# Fitting a minibinder to Fur-regulated basic protein A

How do you cover a strip of greasy side chains while accommodating the charges around it? That was the problem posed by Fur-regulated basic protein A, from Bacillales, whose largely helical site mixed leucine, isoleucine, methionine and phenylalanine with acidic and basic residues.

Here was the target: MNDDEKIGILLSNMTNELVSSRVRVRAIVELLEEKGLITREEYENRFKKVFERDAISYRNDLLTEVKIDE

And here was the starting minibinder, 89 residues long: SNYLSAKQIYDILQEVLPLLQKALYAFADPDDEDSVAEGNRLIARIIRMLYYIYRHLSPKRKRIRRKLKELMFAAADLSGNDDYDFDFD

Folding the sequences together gives this model.
């Protein structure tokens, strides 16, 4: 896979983070709230914890598969 | 010409990615005006960094140019500010 293809994949993954992943998670959270299984506050608190725990690891995973050497 | 190499583009995108994550974090609570303002500020910075890549990208690299525009539009849509006026010429 050439370097331009790697850049294209990274750009697509970043766009998907903004659009597709958010819609999917929002649908799940809304359904759980409607069933009385979680509250909005519980979701927001857990999101912050998971973000602080995993955001760097997720970022590194995205970058490693398409890393471009010097 | 002074077009960016793939490595230079990758390095810039490596810096954009944590800002993107912080923007998503900031918009997780849309009722918090301070968080939304921070998210909007982050998106403006991200778009400026992506537009810098676009201005220094060879016109012949059409697939990257298209995907970069798509990312800038997606970032603008996340923002509460609809006034972004992209000059892609």
């Amino acid at each position: 896979m050439n370097d331009d293809e790697k850049i294209g994949i990274l750009l697509s993954n970043m766009t998907n983070e903004l659009v597709s992943s958010r819609v999917r998670v929002r649908a799940i959270v809304e359904l759980l709230e409607e069933k009385g299984l979680i509250t909005r506050e519980e979701y927001e608190n857990r999101f912050k914890k998971v973000f602080e725990r995993d955001a760097i690891s997720y970022r590194n995973d995205l970058l490693t598969e398409v890393k471009i050497d010097e | 010409s002074n077009y960016l190499s793939a490595k230079q583009i990758y390095d810039i995108l490596q810096e954009v990615l944590p800002l993107l994550q912080k923007a998503l974090y900031a918009f997780a609570d849309p009722d918090d005006e301070d968080s939304v303002a921070e998210g909007n500020r982050l998106i403006a910075r991200i778009i400026r960094m992506l537009y810098y890549i676009y201005r220094h990208l060879s016109p012949k690299r059409k697939r990257i140019r298209r995907k970069l525009k798509e990312l800038m539009f997606a970032a603008a849509d996340l923002s509460g500010n609809d006034d972004y006026d992209f000059d892609f010429d």

Every structure and outcome I describe was computed by a prediction model, and real binding may differ.

The binder met the target mainly through helices 1 and 3. Each mutant was made from, and compared with, the best design up to that point, which I'll call the current lead. All mutations were in the binder.

## K7→N

Let's begin in helix 1 with K7→N, which was predicted to be neutral. Lysine had rested against the target's I68, D69 and E70, whereas asparagine reached only I68. A positive charge beside that acidic loop was apparently dispensable.

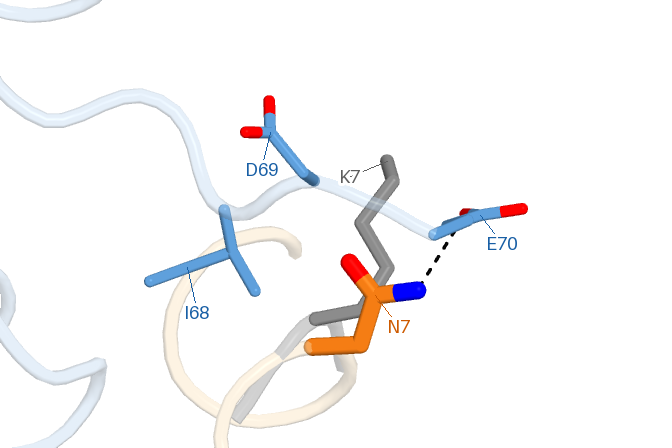
K7→N, with the old side chain in gray, the new one in orange, and target residues I68, D69 and E70 in blue. Here and below, any dashes link polar atoms that lie close in one sampled model; the text follows the consensus of the predictions, so the two can differ.

## F27→L

With F27→L, predicted binding was unchanged. Neither side chain at this helix 1 position made a lasting contact with the target, so there was probably little to lose.

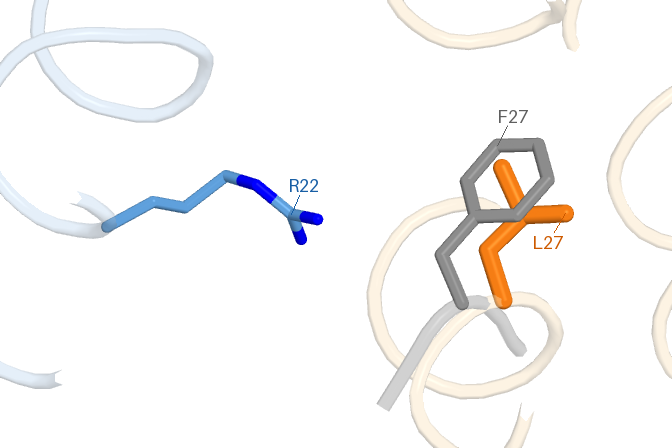
F27→L, shown with target residue R22.

## Y10→R

The Y10→R mutant scored about level with the current lead. Arginine gave up tyrosine's packing against the target's I7 and L10, but kept the hydrogen bond to the L63 backbone and added another to that of V66. Polar contacts may have compensated for the missing ring.

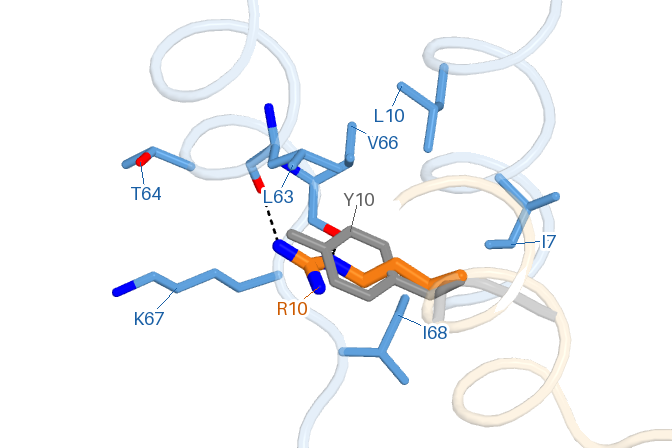
Y10→R among target residues I7, L10, L63, V66, K67 and I68.

## I9→S

Next door, I9→S was predicted to be neutral. Isoleucine had leaned on the target's I7, which serine only grazed, suggesting that this hydrophobic contact contributed little.

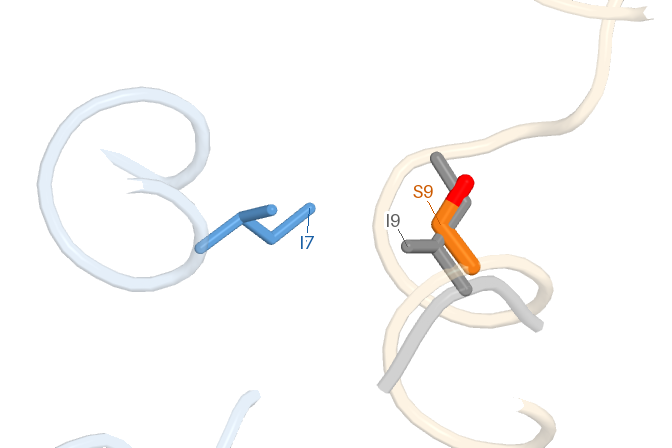
I9→S beside target residue I7.

## A6→W

A6→W was predicted to be strongly deleterious. Alanine, early in helix 1, had sat against the target's D3; with tryptophan, the binder could not be placed reliably. The bulky ring may not have fitted, though there was no trustworthy structure to confirm that.

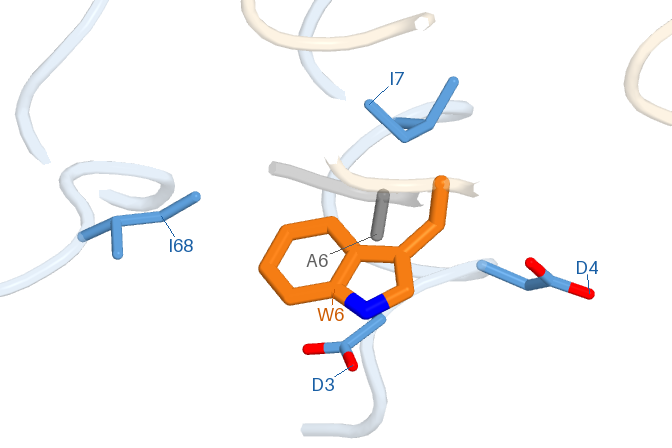
A6→W with target residues D3, D4, I7 and I68.

## L24→Q

L24→Q was predicted to boost binding, and this mutant became the current lead. Glutamine preserved leucine's packing against the target's L18 and added a hydrogen bond to the backbone of E17. Its amide may have suited a partly exposed spot late in helix 1.

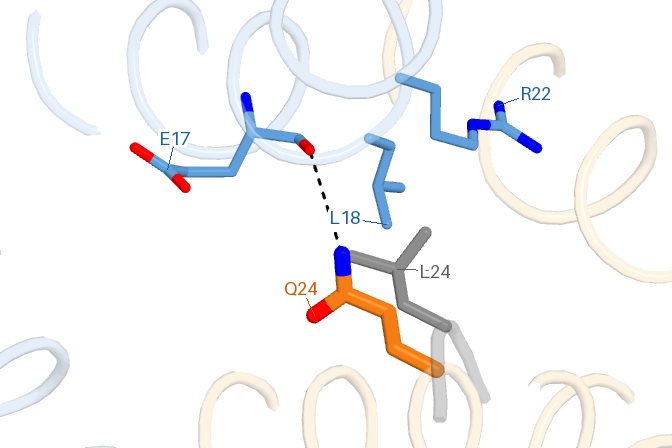
L24→Q with target residues E17, L18 and R22.

## A6→K

With A6→K, predicted binding was reduced. Lysine kept the contact with the target's D3 and reached I7, but formed no salt bridge, while the binder's K7 lost the target's I68. Taken with tryptophan, this suggested that position 6 had limited room.

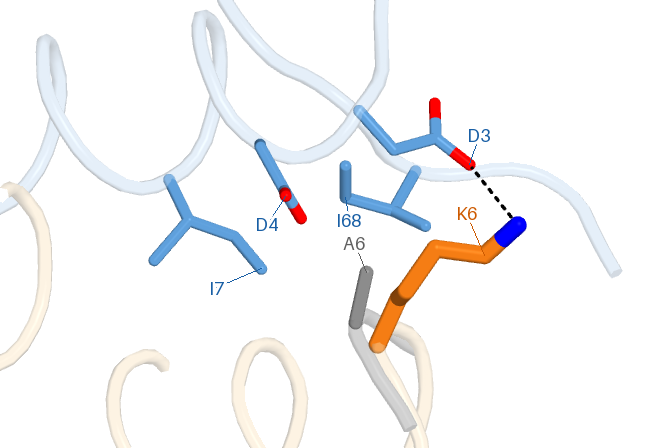
A6→K with target residues D3, D4, I7 and I68.

## Q8→E

Q8→E left predicted binding unchanged. Neither residue engaged the target steadily. Notice that the hydrogen bond from the binder's Q24 to the target's E17 disappeared without evident cost, so that bond alone probably did not explain the earlier gain.

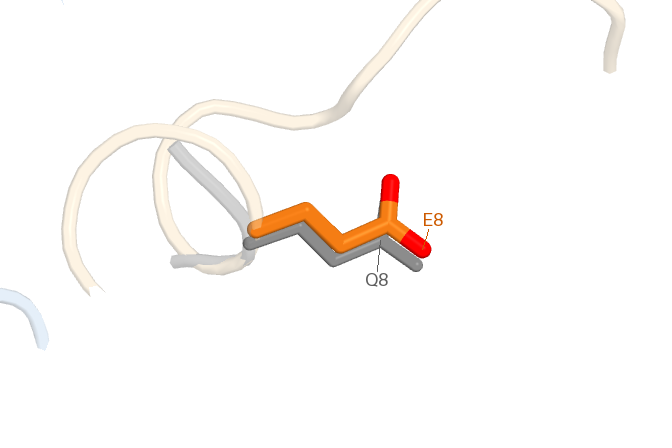
Q8→E, with no target residue near enough to be drawn.

## I64→N

Over in helix 3, I64→N was predicted to be neutral. Isoleucine had packed against the target's D4 and I7; asparagine instead hydrogen-bonded to the side chain and backbone of D4. It looked like an even trade of packing for polar contact.

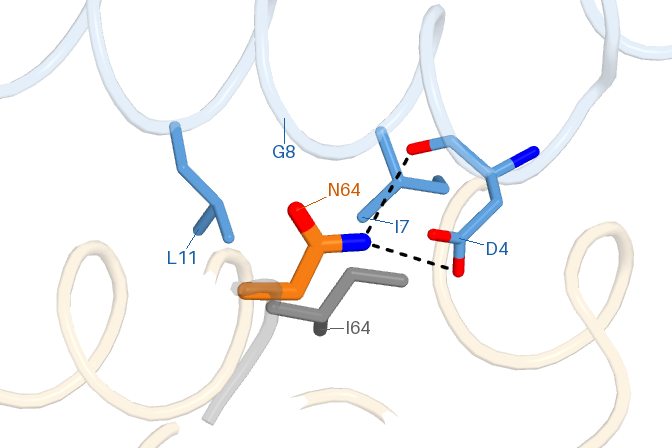
I64→N with target residues D4, I7, G8 and L11.

## Q14→A

The Q14→A mutant scored above the current lead and replaced it, carrying L24→Q along. Alanine touched the target's L63 just as glutamine had, and the binder's Y10 gained contact with the target's V66. Perhaps a small, helix-favoring residue let helix 1 settle more comfortably.

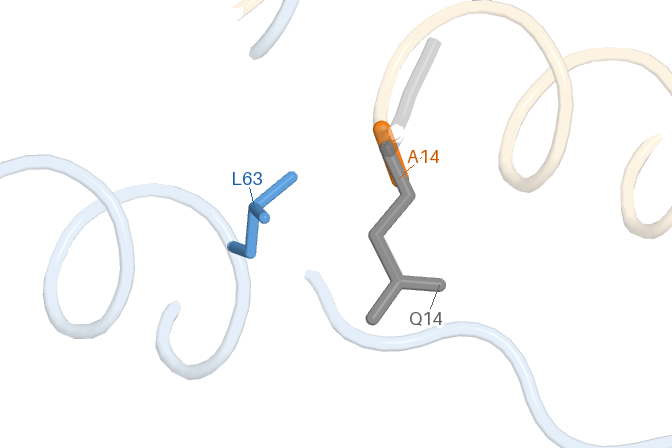
Q14→A beside target residue L63.

## Q21→Y

Q21→Y was predicted to diminish binding sharply. Glutamine had nestled against the target's F51, A55 and R59, hydrogen-bonding to R59 and the A55 backbone. Tyrosine still touched F51 and R59 but made neither bond, presumably because its rigid ring could not reproduce the amide's geometry.

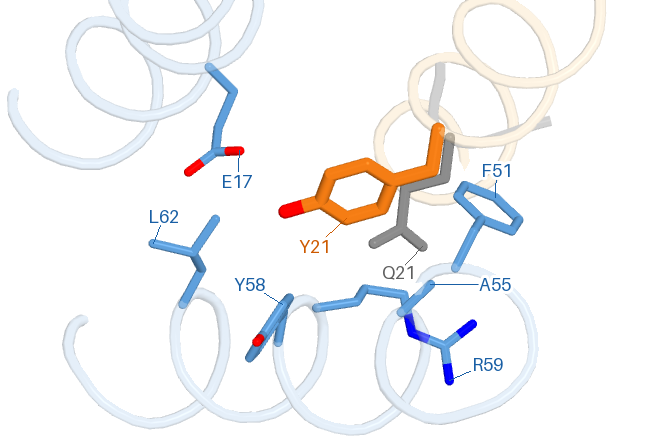
Q21→Y among target residues F51, A55, Y58 and R59.

## L13→W

The L13→W mutant scored far below the current lead. Leucine, midway along helix 1, had fitted among the target's L10, L11 and M14. Tryptophan yielded no dependable model of the complex, so overcrowding of this hydrophobic patch was only a plausible guess.

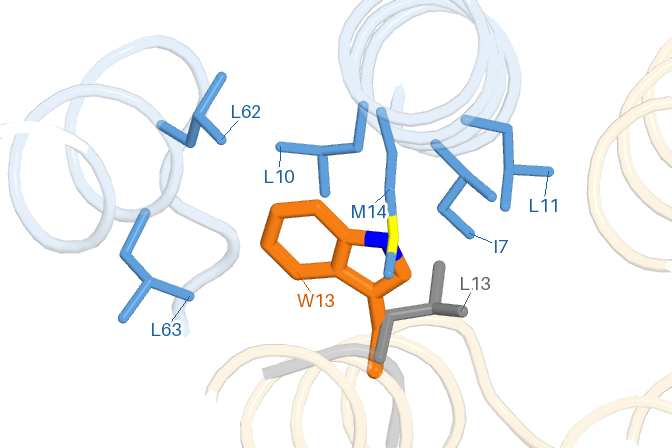
L13→W with target residues L10, L11 and M14.

## L17→P

A turn further along, L17→P was predicted to be severely deleterious. Leucine had bridged the target's M14, R59, L62 and L63; with proline, the binder's placement became uncertain. Proline lacks a backbone amide hydrogen, so it may have distorted the helix as well as removing that packing.

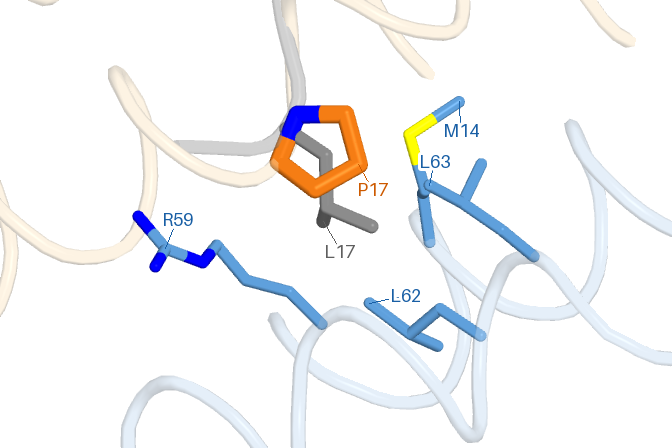
L17→P with target residues M14, R59, L62 and L63.

## Q21→V

Predicted binding was greatly reduced by Q21→V. Of glutamine's partners, valine retained only the target's F51. A larger and a smaller replacement had now both forfeited the hydrogen bonds to A55 and R59, pointing to the amide as the likely requirement.

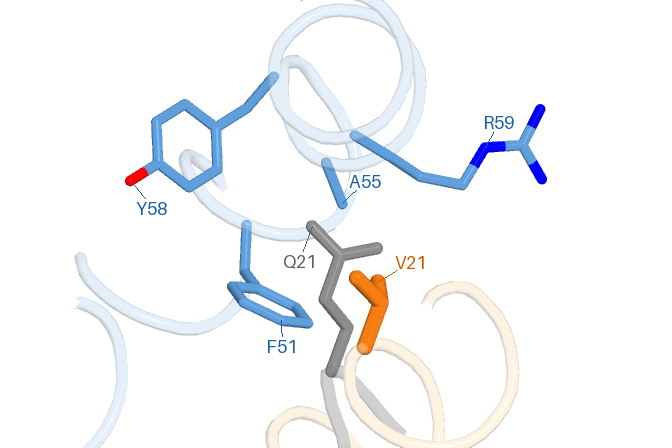
Q21→V among target residues F51, A55, Y58 and R59.

## D77→I

In helix 3, D77→I was predicted to diminish binding. Aspartate had merely brushed the target's R22, and isoleucine found no consistent partner. The contacts did not explain this result, although a longer-range attraction to arginine may have been lost.

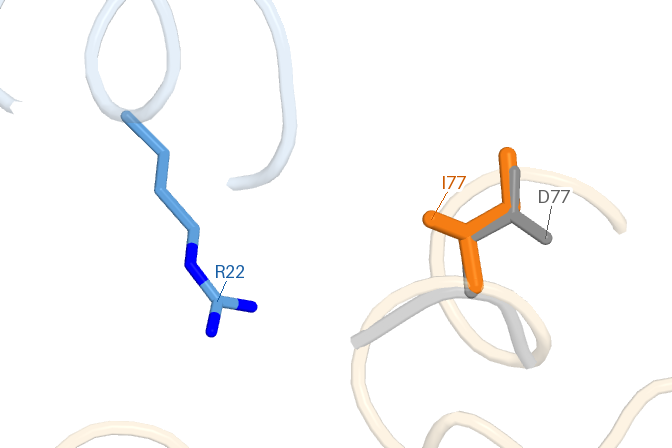
D77→I, shown with target residue R22.

## Y10→I

The Y10→I mutant scored below the current lead. Isoleucine touched the target's I7, V66 and I68, but lost L10, K67 and L63, including the backbone hydrogen bond. Arginine had kept that bond in the starting design, so reach and a hydrogen-bond donor seemed to matter more than hydrophobicity alone.

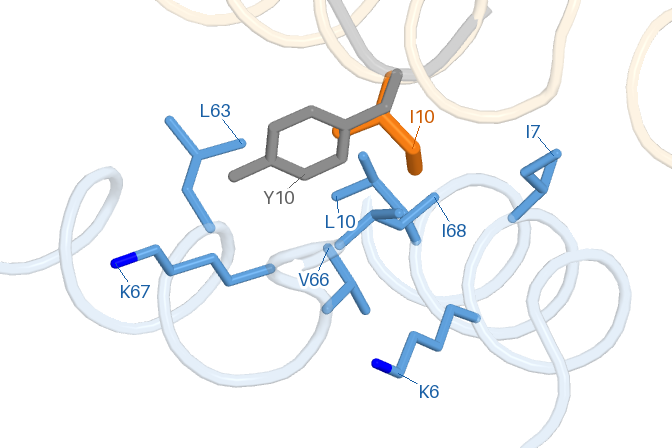
Y10→I among target residues I7, L10, L63, V66, K67 and I68.

## Y25→Q

Y25→Q was predicted to be highly deleterious. Tyrosine, late in helix 1, had lain against the target's K48, F51 and E52, with a hydrogen bond to E52. Glutamine kept only F51. The broad ring and its hydroxyl may both have mattered, but this mutant could not separate them.

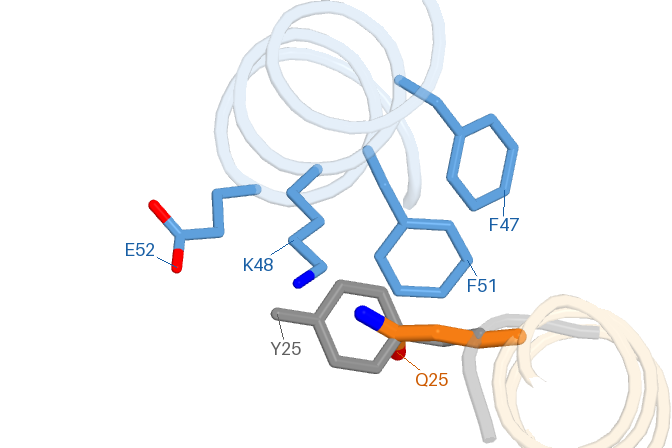
Y25→Q with target residues F47, K48, F51 and E52.

## P18→A

Predicted binding was improved by P18→A, and the mutation was kept. Both residues touched the target's R59, and the binder's L20 actually lost contact with the target's M14, so the contacts offered no clear reason. Removing a proline may have made helix 1 more regular.

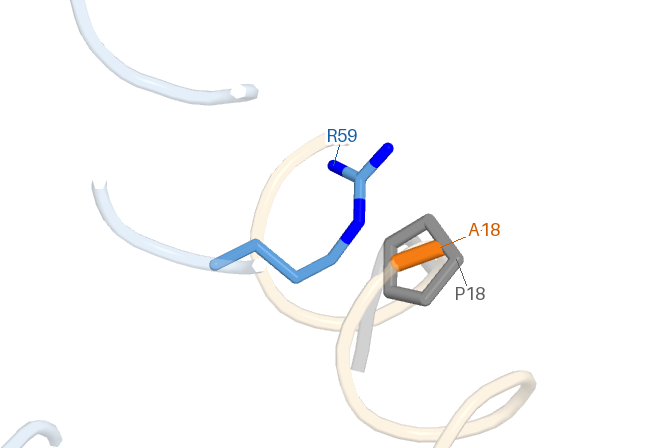
P18→A beside target residue R59.

## L24→Q/Q14→A/P18→A

The best design combined these mutations and scored far above the start, with a confidently predicted interface.

Its sequence was: SNYLSAKQIYDILAEVLALLQKAQYAFADPDDEDSVAEGNRLIARIIRMLYYIYRHLSPKRKRIRRKLKELMFAAADLSGNDDYDFDFD

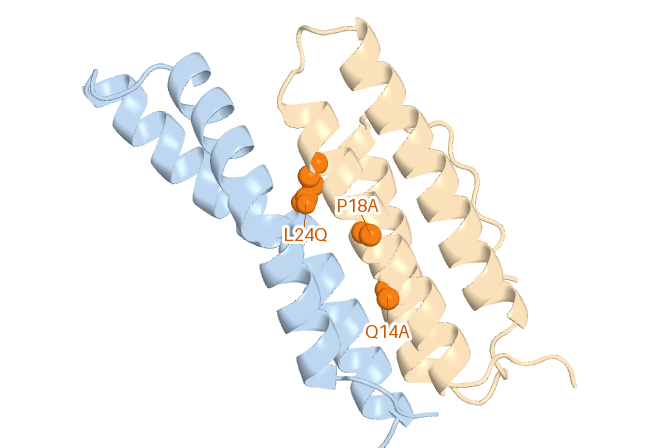
The whole final complex, with the target in pale blue, the binder in pale orange, and the side chains changed by L24→Q/Q14→A/P18→A as orange spheres.

So what did this target want from a binder? The predictions favored a hydrophobic center, with the binder's L13 and L17 against the target's M14 and neighboring leucines. Helix 3 added packing through L68, L71 and A74, which went untested.

Around that center, they favored side chains that both packed and hydrogen-bonded: glutamine at binder position 21 for the target's A55 and R59, tyrosine at 25 for its E52, and tyrosine or arginine at 10 for its L63 backbone. Alanine was preferred at 6, 14 and 18, and aspartate at 77. Glutamine was preferred at 24, although it had no steady target contact in the final model. Positions 7, 8, 9, 27 and 64 tolerated the substitutions tried.

The predictions argued against bulk at 6 or 13, proline in the middle of helix 1, and replacements that surrendered the hydrogen bonds at 10, 21 or 25.